Designing an antibody against YutD

The target is YutD from the Terrabacteria group, possibly a single domain of it: MNLTLDNNEYSLIKNNRDGFDEKTIVEKYTDYYEPFDYIFGDWAYGKLRLKGFYDSNNKSVTIINDIKYIDKYIEENCAYGCRYFLLKKVKKGKDKND

The starting antibody Fv, numbered sequentially along each chain: VH: EVQLVESGGGLVQPGGSLRLSCAASGFTFSDYEMHWVRQAPGKGLEWVARIDPYDGDTNYADSVKGRFTISADTSKNTAYLQMNSLRAEDTAVYYCARDKNTVLYTYFDYWGQGTLVTVSS VL: DIQMTQSPSSLSASVGDRVTITCRASQDIIFGLAWYQQKPGKAPKLLIYSADSLQSGVPSRFSGSGSGTDFTLTISSLQPEDFATYYCQQGLDLPYTFGQGTKVEIK

A model of the two together, with the target as the first chain:
């Protein structure tokens, strides 16, 4: 399933306990998230929270935003059985019109 | 020390029903998600169903939705697979498997010996 | 559904050989890959989880690597007990899916 946010296309690669809600994601998305390779979202107290992650090979990666450690982030920040989702930015193929 | 023992397999006619059991020991049953995975003779592995005993949450493969029901009885440390409206393509060895309980990912660290279900006239 | 494709489907090797099996996912599964060994008439046994983590009790000649869509299982020096069928499995998202298997046979 794909979702467009501004000019970027995202693929839904994980949907835990129906955490994905397109309308709310569109409302919460800002250009702050554009540089990230992944957008993680979870629900706390009925509110959607978003967090950006980089692919481990991205030169902007740090220990707090590396997708390699997303398990640790979820364990430390999400309630057991929480609703969450993970979006991956779709790499554009060869693009002659940009 | 961790043991999973399946039972309840056998020969059944198409349209029939069977109930499989997976008796667990050597670990705190309610702390682990449980899965059923099947393997048709000479074929690969197919995930069938899961249950989280903590809150009763379940999921099913599309090939079995509406026909199979996974359940768990924490007082007996046992998971069950109720199989209804059985078809020839359900013929397989059925394994119960314990979820390793990693956070984002699902892997099966312990498996039972399997129980054979044959659906034939 | 996430499709898992193993290569090769079978191979023949001698004791002492280095054996490499590959697995490709149809979409990004990050590190969500496990490898299992299955001998005839037996249940699968977990060898590697999270792409490169060795399960307790598994010999160190088994190793895994990869992330994203391309993954590799390596047996550094094949032993007589390693002749079996090997499966990869993605554990990121439902339905969890397995590769078709790779049969490793004695030459």

All structures and binding effects described here come from computation, not from experiment.

Step 1. Problem: What does the replacement VL D93N do in CDR-L3? Solution: It is predicted to stabilize the complex. The aspartate only grazes target I13, K14 and N15, whereas the asparagine forms a hydrogen bond to the backbone of I13. The two side chains have nearly the same shape, but an amide can donate a hydrogen bond and a carboxylate cannot, which probably explains the gain. Elsewhere, VH D57 loses its packing and salt bridge with target R17, and VH R50 no longer sits near that like charge. VL N93 is carried forward.

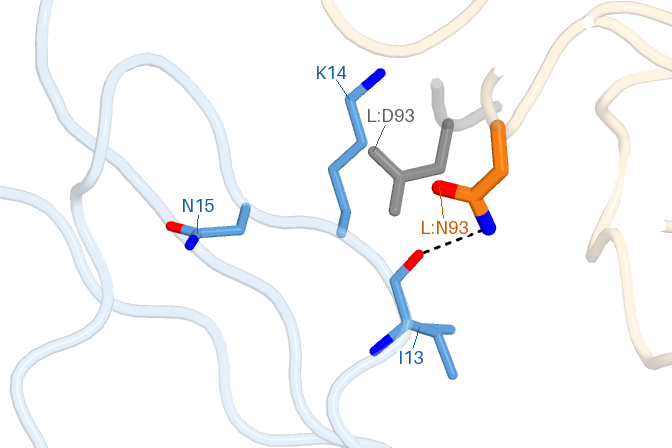
VL D93N beside target I13, K14 and N15, with the old side chain in gray, the new one in orange and target residues in blue. These views use one predicted model apiece and draw its polar contacts as dashes; a bond that most other predictions lack is treated as absent in the text.

Step 2. Problem: How does the design respond to VH L104D in CDR-H3? Solution: The replacement is predicted to destabilize the complex severely. The leucine rests against target K14, I74 and Y84, and its backbone forms a hydrogen bond with K14. With aspartate, the antibody cannot be placed reliably on the target. A likely reason is that a short, charged side chain gives up the leucine's hydrophobic packing and is costly to pull out of water. The leucine stays.

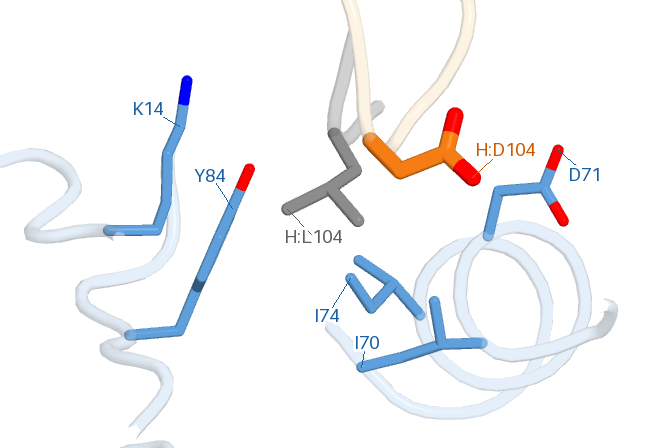
VH L104D, overlaid on the earlier design's pose, with target K14, I70, D71, I74 and Y84.

Step 3. Problem: What happens with VL D28V in CDR-L1? Solution: This replacement is predicted to destabilize the complex. The aspartate lies against target K88, forms a salt bridge with it and makes a hydrogen bond to target Y38. Valine still touches K88, but its hydrocarbon side chain can supply neither polar interaction. VL F31 picks up a contact with target I67, which apparently does not make up the loss. The aspartate is kept.

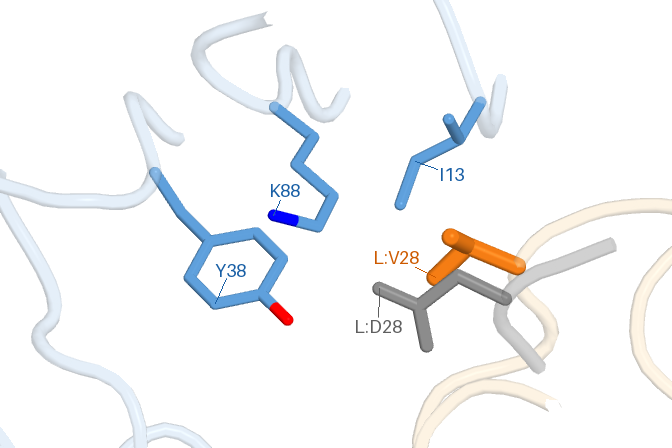
VL D28V with target I13, Y38 and K88.

Step 4. Problem: How does glutamine fare in CDR-H3, as VH L104Q? Solution: A large destabilization of the complex is predicted. In place of the leucine's fit against target K14, I74 and Y84, the model finds no dependable binding arrangement. Glutamine is neutral and longer than aspartate, so charge and short reach cannot be the whole story at this position. The more likely lesson is that this patch prefers a nonpolar side chain. The best design so far is unchanged.

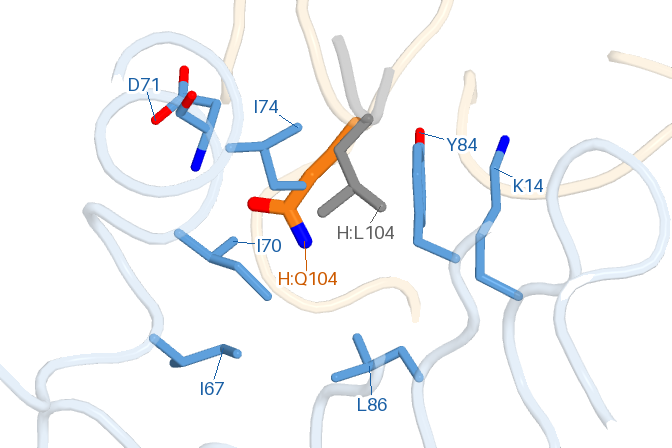
VH L104Q, overlaid on the earlier design's pose, among target residues including K14, I74, Y84 and L86.

Step 5. Problem: What is the effect of VH D52W in CDR-H2? Solution: The predicted stability of the complex stays about the same. The aspartate forms a salt bridge with target R17. Tryptophan gives that up and instead lies against target Y80, making a hydrogen bond to it as well. A charge pair is traded for contact between aromatic residues, and the two seem to be worth about the same here. The replacement is not adopted.

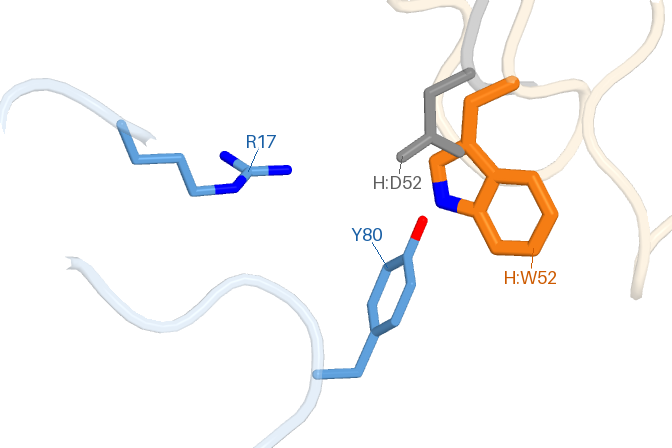
VH D52W with target R17 and Y80.

Step 6. Problem: What comes of VH Y54L+VL I30F, in CDR-H2 and CDR-L1? Solution: Together they are predicted to destabilize the complex greatly. In the best design so far, VH Y54 only brushes target Y80, while VL I30 nestles against target I13 and I67. The variant yields no trustworthy pose, so its contacts cannot be read. A phenyl ring may be too bulky for the isoleucine's place, or the tyrosine may matter more than its light contact suggests. This step cannot separate the two, and both replacements are dropped.

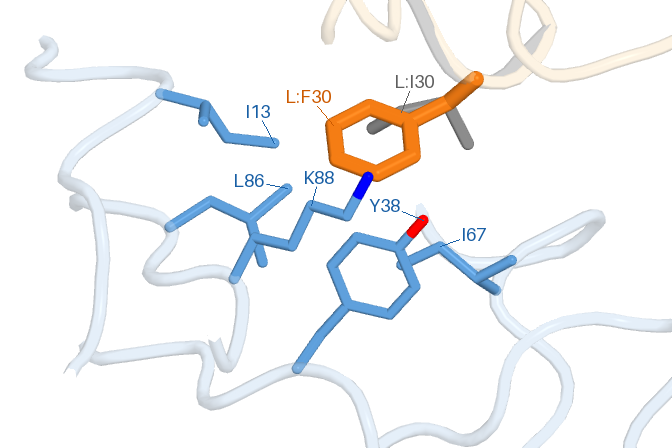
VL I30F, overlaid on the earlier design's pose, with target I13, Y38, I67, L86 and K88.

Step 7. Problem: What does the leucine's isomer do, in VH L104I? Solution: It leaves the predicted stability essentially unchanged. Isoleucine retains the backbone hydrogen bond to target K14 and adds one to target D71. It still packs against K14 and I74, and gains target I70 and D71 while losing Y84. A nonpolar side chain of the same size appears to redistribute the packing with no net benefit. The design keeps its leucine.

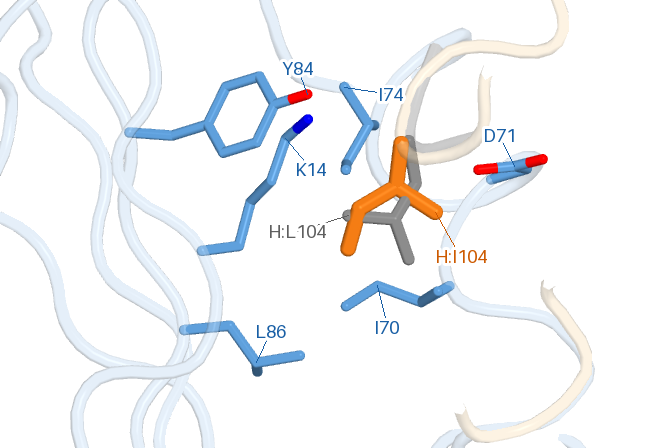
VH L104I with target K14, I70, D71, I74, Y84 and L86.

Step 8. Problem: What about an aromatic ring at the same position, VH L104F? Solution: The complex is predicted to be stabilized. Phenylalanine keeps the leucine's packing against target K14, I74 and Y84, and extends it to I70, D71 and L86. Its backbone forms hydrogen bonds with both K14 and D71. The larger nonpolar ring seems to fill this site more completely, reaching I70 and Y84 at once, where leucine and isoleucine each manage only one of them. VH D57 also regains its packing and salt bridge with target R17, and VH R50 is again close to that arginine. VH F104 joins VL N93 in the best design so far.

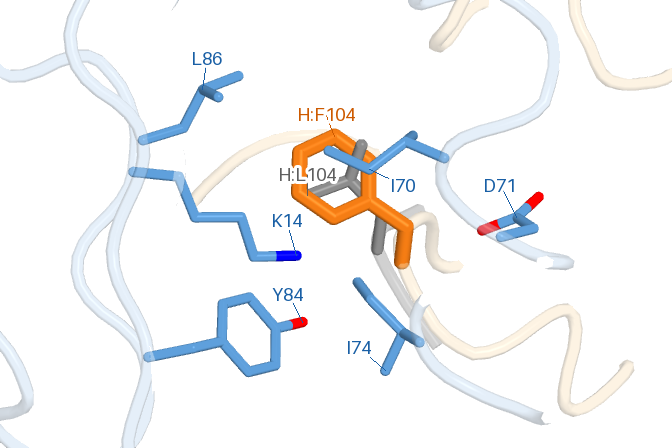
VH L104F with target K14, I70, D71, I74, Y84 and L86.

Step 9. Problem: How does the pair VH D52S+V103K, in CDR-H2 and CDR-H3, perform? Solution: It is predicted to stabilize the complex. VH D52 had a salt bridge with target R17 and a hydrogen bond to target Y80, and the serine merely skims R17. VH K103 packs against target I74 and E75 as the valine did, presumably through the hydrocarbon part of its side chain, and its backbone now forms hydrogen bonds with target D71 and Y84. VL F31 also gains contact with target S56.

A better seated CDR-H3 might outweigh the losses in CDR-H2, but neither replacement is tested alone, so the credit belongs to the pair. Although target D71 and E75 are acidic, the lysine shows no salt bridge to either. Both replacements are carried forward.

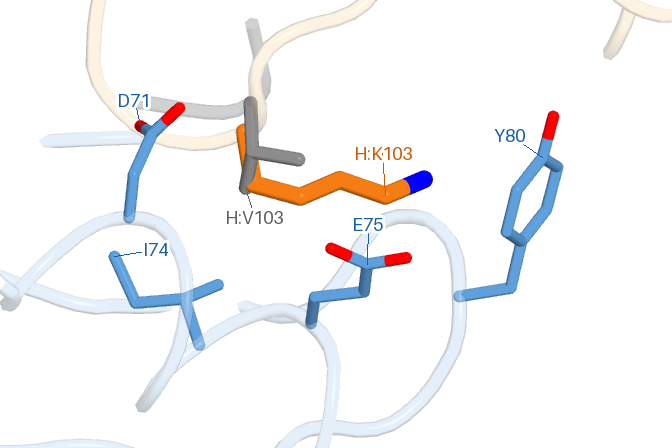
VH V103K with target D71, I74, E75 and Y80.

Step 10. Problem: What follows from VH D55S+VL I30Y, in CDR-H2 and CDR-L1? Solution: The prediction is a strongly destabilized complex. VH D55 forms a salt bridge with target R17, which serine hardly reaches, and VH R50 is no longer near R17 either. The tyrosine at VL 30 leaves the isoleucine's partner, target I67, and lies against target I13, Y38 and K88 instead. Touching more residues need not mean fitting better. The lost charge pair, the larger ring or both could be responsible, and neither replacement is kept.

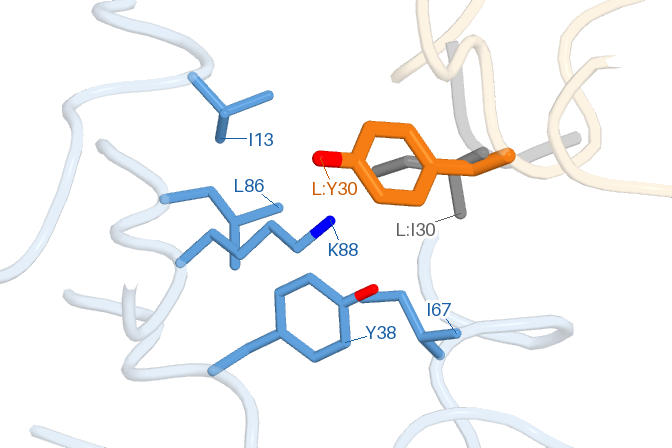
VL I30Y with target I13, Y38, I67, L86 and K88.

Step 11. Problem: What does removing a hydroxyl with VH Y107F do in CDR-H3? Solution: Predicted stability hardly moves. Neither tyrosine nor phenylalanine makes a consistent contact with the target, so the hydroxyl has no evident job at the interface. The ring, which may help support the loop, is present in both. The tyrosine remains.

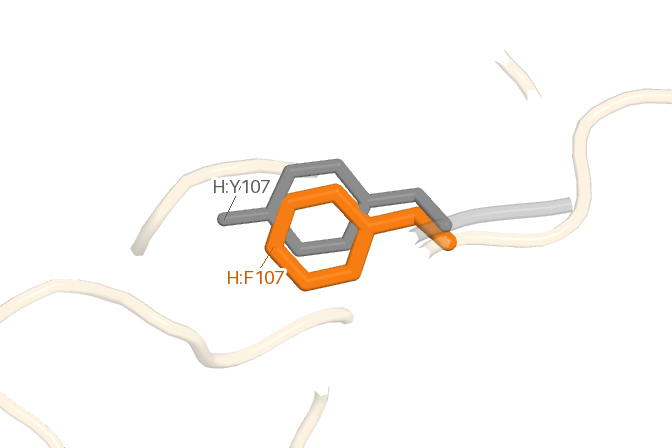
VH Y107F, with no target residue close enough to be drawn.

Step 12. Problem: How does VH T102S, also in CDR-H3, compare? Solution: It is predicted to be about neutral for the complex. Threonine and serine both make only glancing contact with target D71. The replacement keeps the hydroxyl and removes a methyl group that apparently contributes little. The threonine stays.

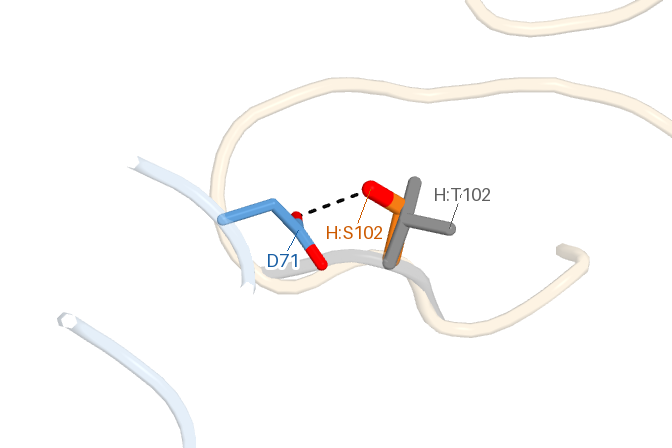
VH T102S with target D71.

Step 13. Problem: What results from shortening an acidic side chain in CDR-H1, with VH E33D? Solution: No appreciable change in stability is predicted. The glutamate just reaches target R17, and the aspartate just reaches target Y80. Neither forms a salt bridge or hydrogen bond with the target, so little seems to be at stake in this exchange. The glutamate is retained.

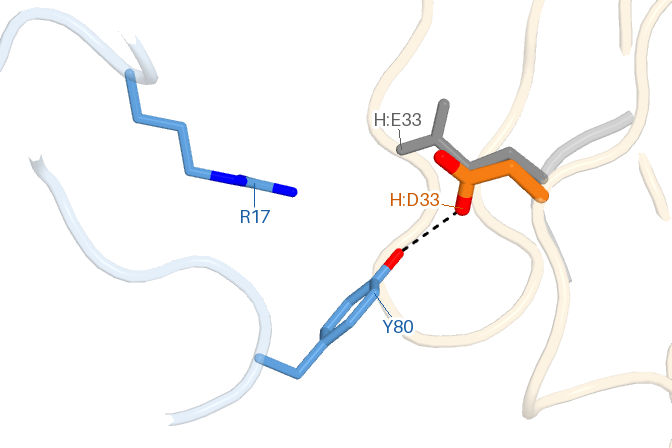
VH E33D with target R17 and Y80.

Step 14. Problem: What is the outcome of VH F104Y+VL L92R, in CDR-H3 and CDR-L3? Solution: This combination is predicted to destabilize the complex sharply. Beforehand, VH F104 fills the site lined by target I70, I74, Y84 and L86, and the backbone of VL L92 forms a hydrogen bond with target K14. Afterward, no pose can be assigned with confidence. The tyrosine may push a polar hydroxyl into nonpolar surroundings, and the arginine may bring a positive charge too near K14. Either could be at fault, and both are discarded.

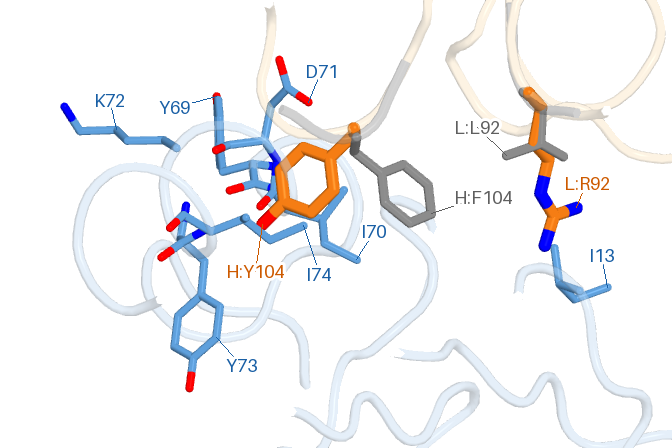
VH F104Y+VL L92R, overlaid on the earlier design's pose, with target residues including I13, I70, D71 and I74.

Step 15. Problem: Where does VH F104W+VL F31G, in CDR-H3 and CDR-L1, leave the design? Solution: These replacements are predicted to destabilize the complex. Tryptophan packs against the same target residues as phenylalanine and keeps the backbone hydrogen bond to K14, but loses the one to D71. VH K103 also loses its backbone bond to target D71 and bonds to target E75 instead, while VH E33 gains a hydrogen bond to target Y80. At VL 31, glycine has no side chain to take over the phenylalanine's contacts with target S56 and K68. The cost may come from a shifted CDR-H3, the missing CDR-L1 ring or both. Neither replacement is taken up.

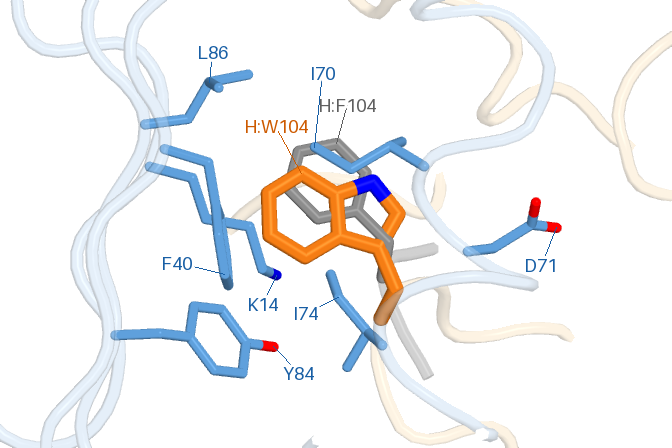
VH F104W among target residues including K14, I70, D71, I74, Y84 and L86.

The best design overall is the one from step 9, carrying VH D52S+V103K+L104F and VL D93N. Its interface is modelled with confidence, and it is predicted to form a far more stable complex than the starting antibody.

Its sequence is: VH: EVQLVESGGGLVQPGGSLRLSCAASGFTFSDYEMHWVRQAPGKGLEWVARISPYDGDTNYADSVKGRFTISADTSKNTAYLQMNSLRAEDTAVYYCARDKNTKFYTYFDYWGQGTLVTVSS VL: DIQMTQSPSSLSASVGDRVTITCRASQDIIFGLAWYQQKPGKAPKLLIYSADSLQSGVPSRFSGSGSGTDFTLTISSLQPEDFATYYCQQGLNLPYTFGQGTKVEIK

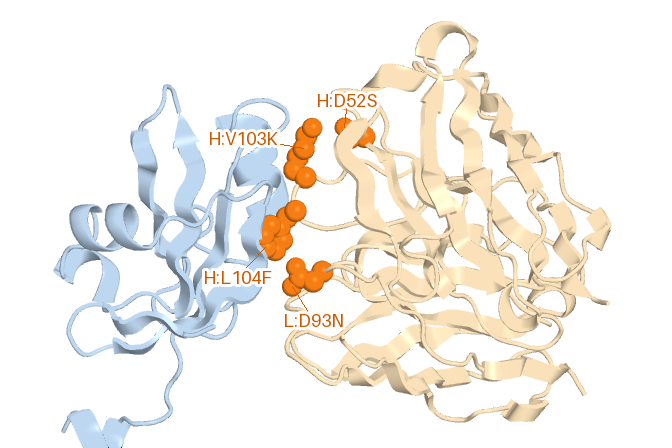
The whole final complex, with the target in pale blue, the antibody in pale orange and the side chains that differ from the start as orange spheres.

So what does YutD want from a binder? The predictions favor a large nonpolar side chain at VH 104, filling the site between target I70, D71 and I74 on a helix and K14, Y84 and L86 on strands. Phenylalanine does best, leucine and isoleucine are workable, and aspartate and glutamine are the ones to avoid. Tyrosine and tryptophan appear only in unfavorable pairs, so their own effects remain open. Next door, VH K103 packs against target I74 and E75 and makes backbone hydrogen bonds to D71 and Y84, and is favored in combination with VH S52.

Around this core, the predictions favor a neutral hydrogen bond donor at VL 93 for the backbone of target I13, and an acid, not a small hydrophobic residue, at VL 28 for target K88. The final model also pairs VH D55 with target R17 and VL D52 with target K68, rests VH Y54 on target Y80, and bonds the backbone of VL L92 to target K14. In CDR-L1, VL I30 meets target I67, and VL F31 covers target S56 and K68. It is prudent to avoid aromatic rings at VL 30, glycine at VL 31, arginine at VL 92, leucine at VH 54 and serine at VH 55, though the evidence against each comes only from paired replacements. Conservative changes at VH 33, 102 and 107 make little predicted difference.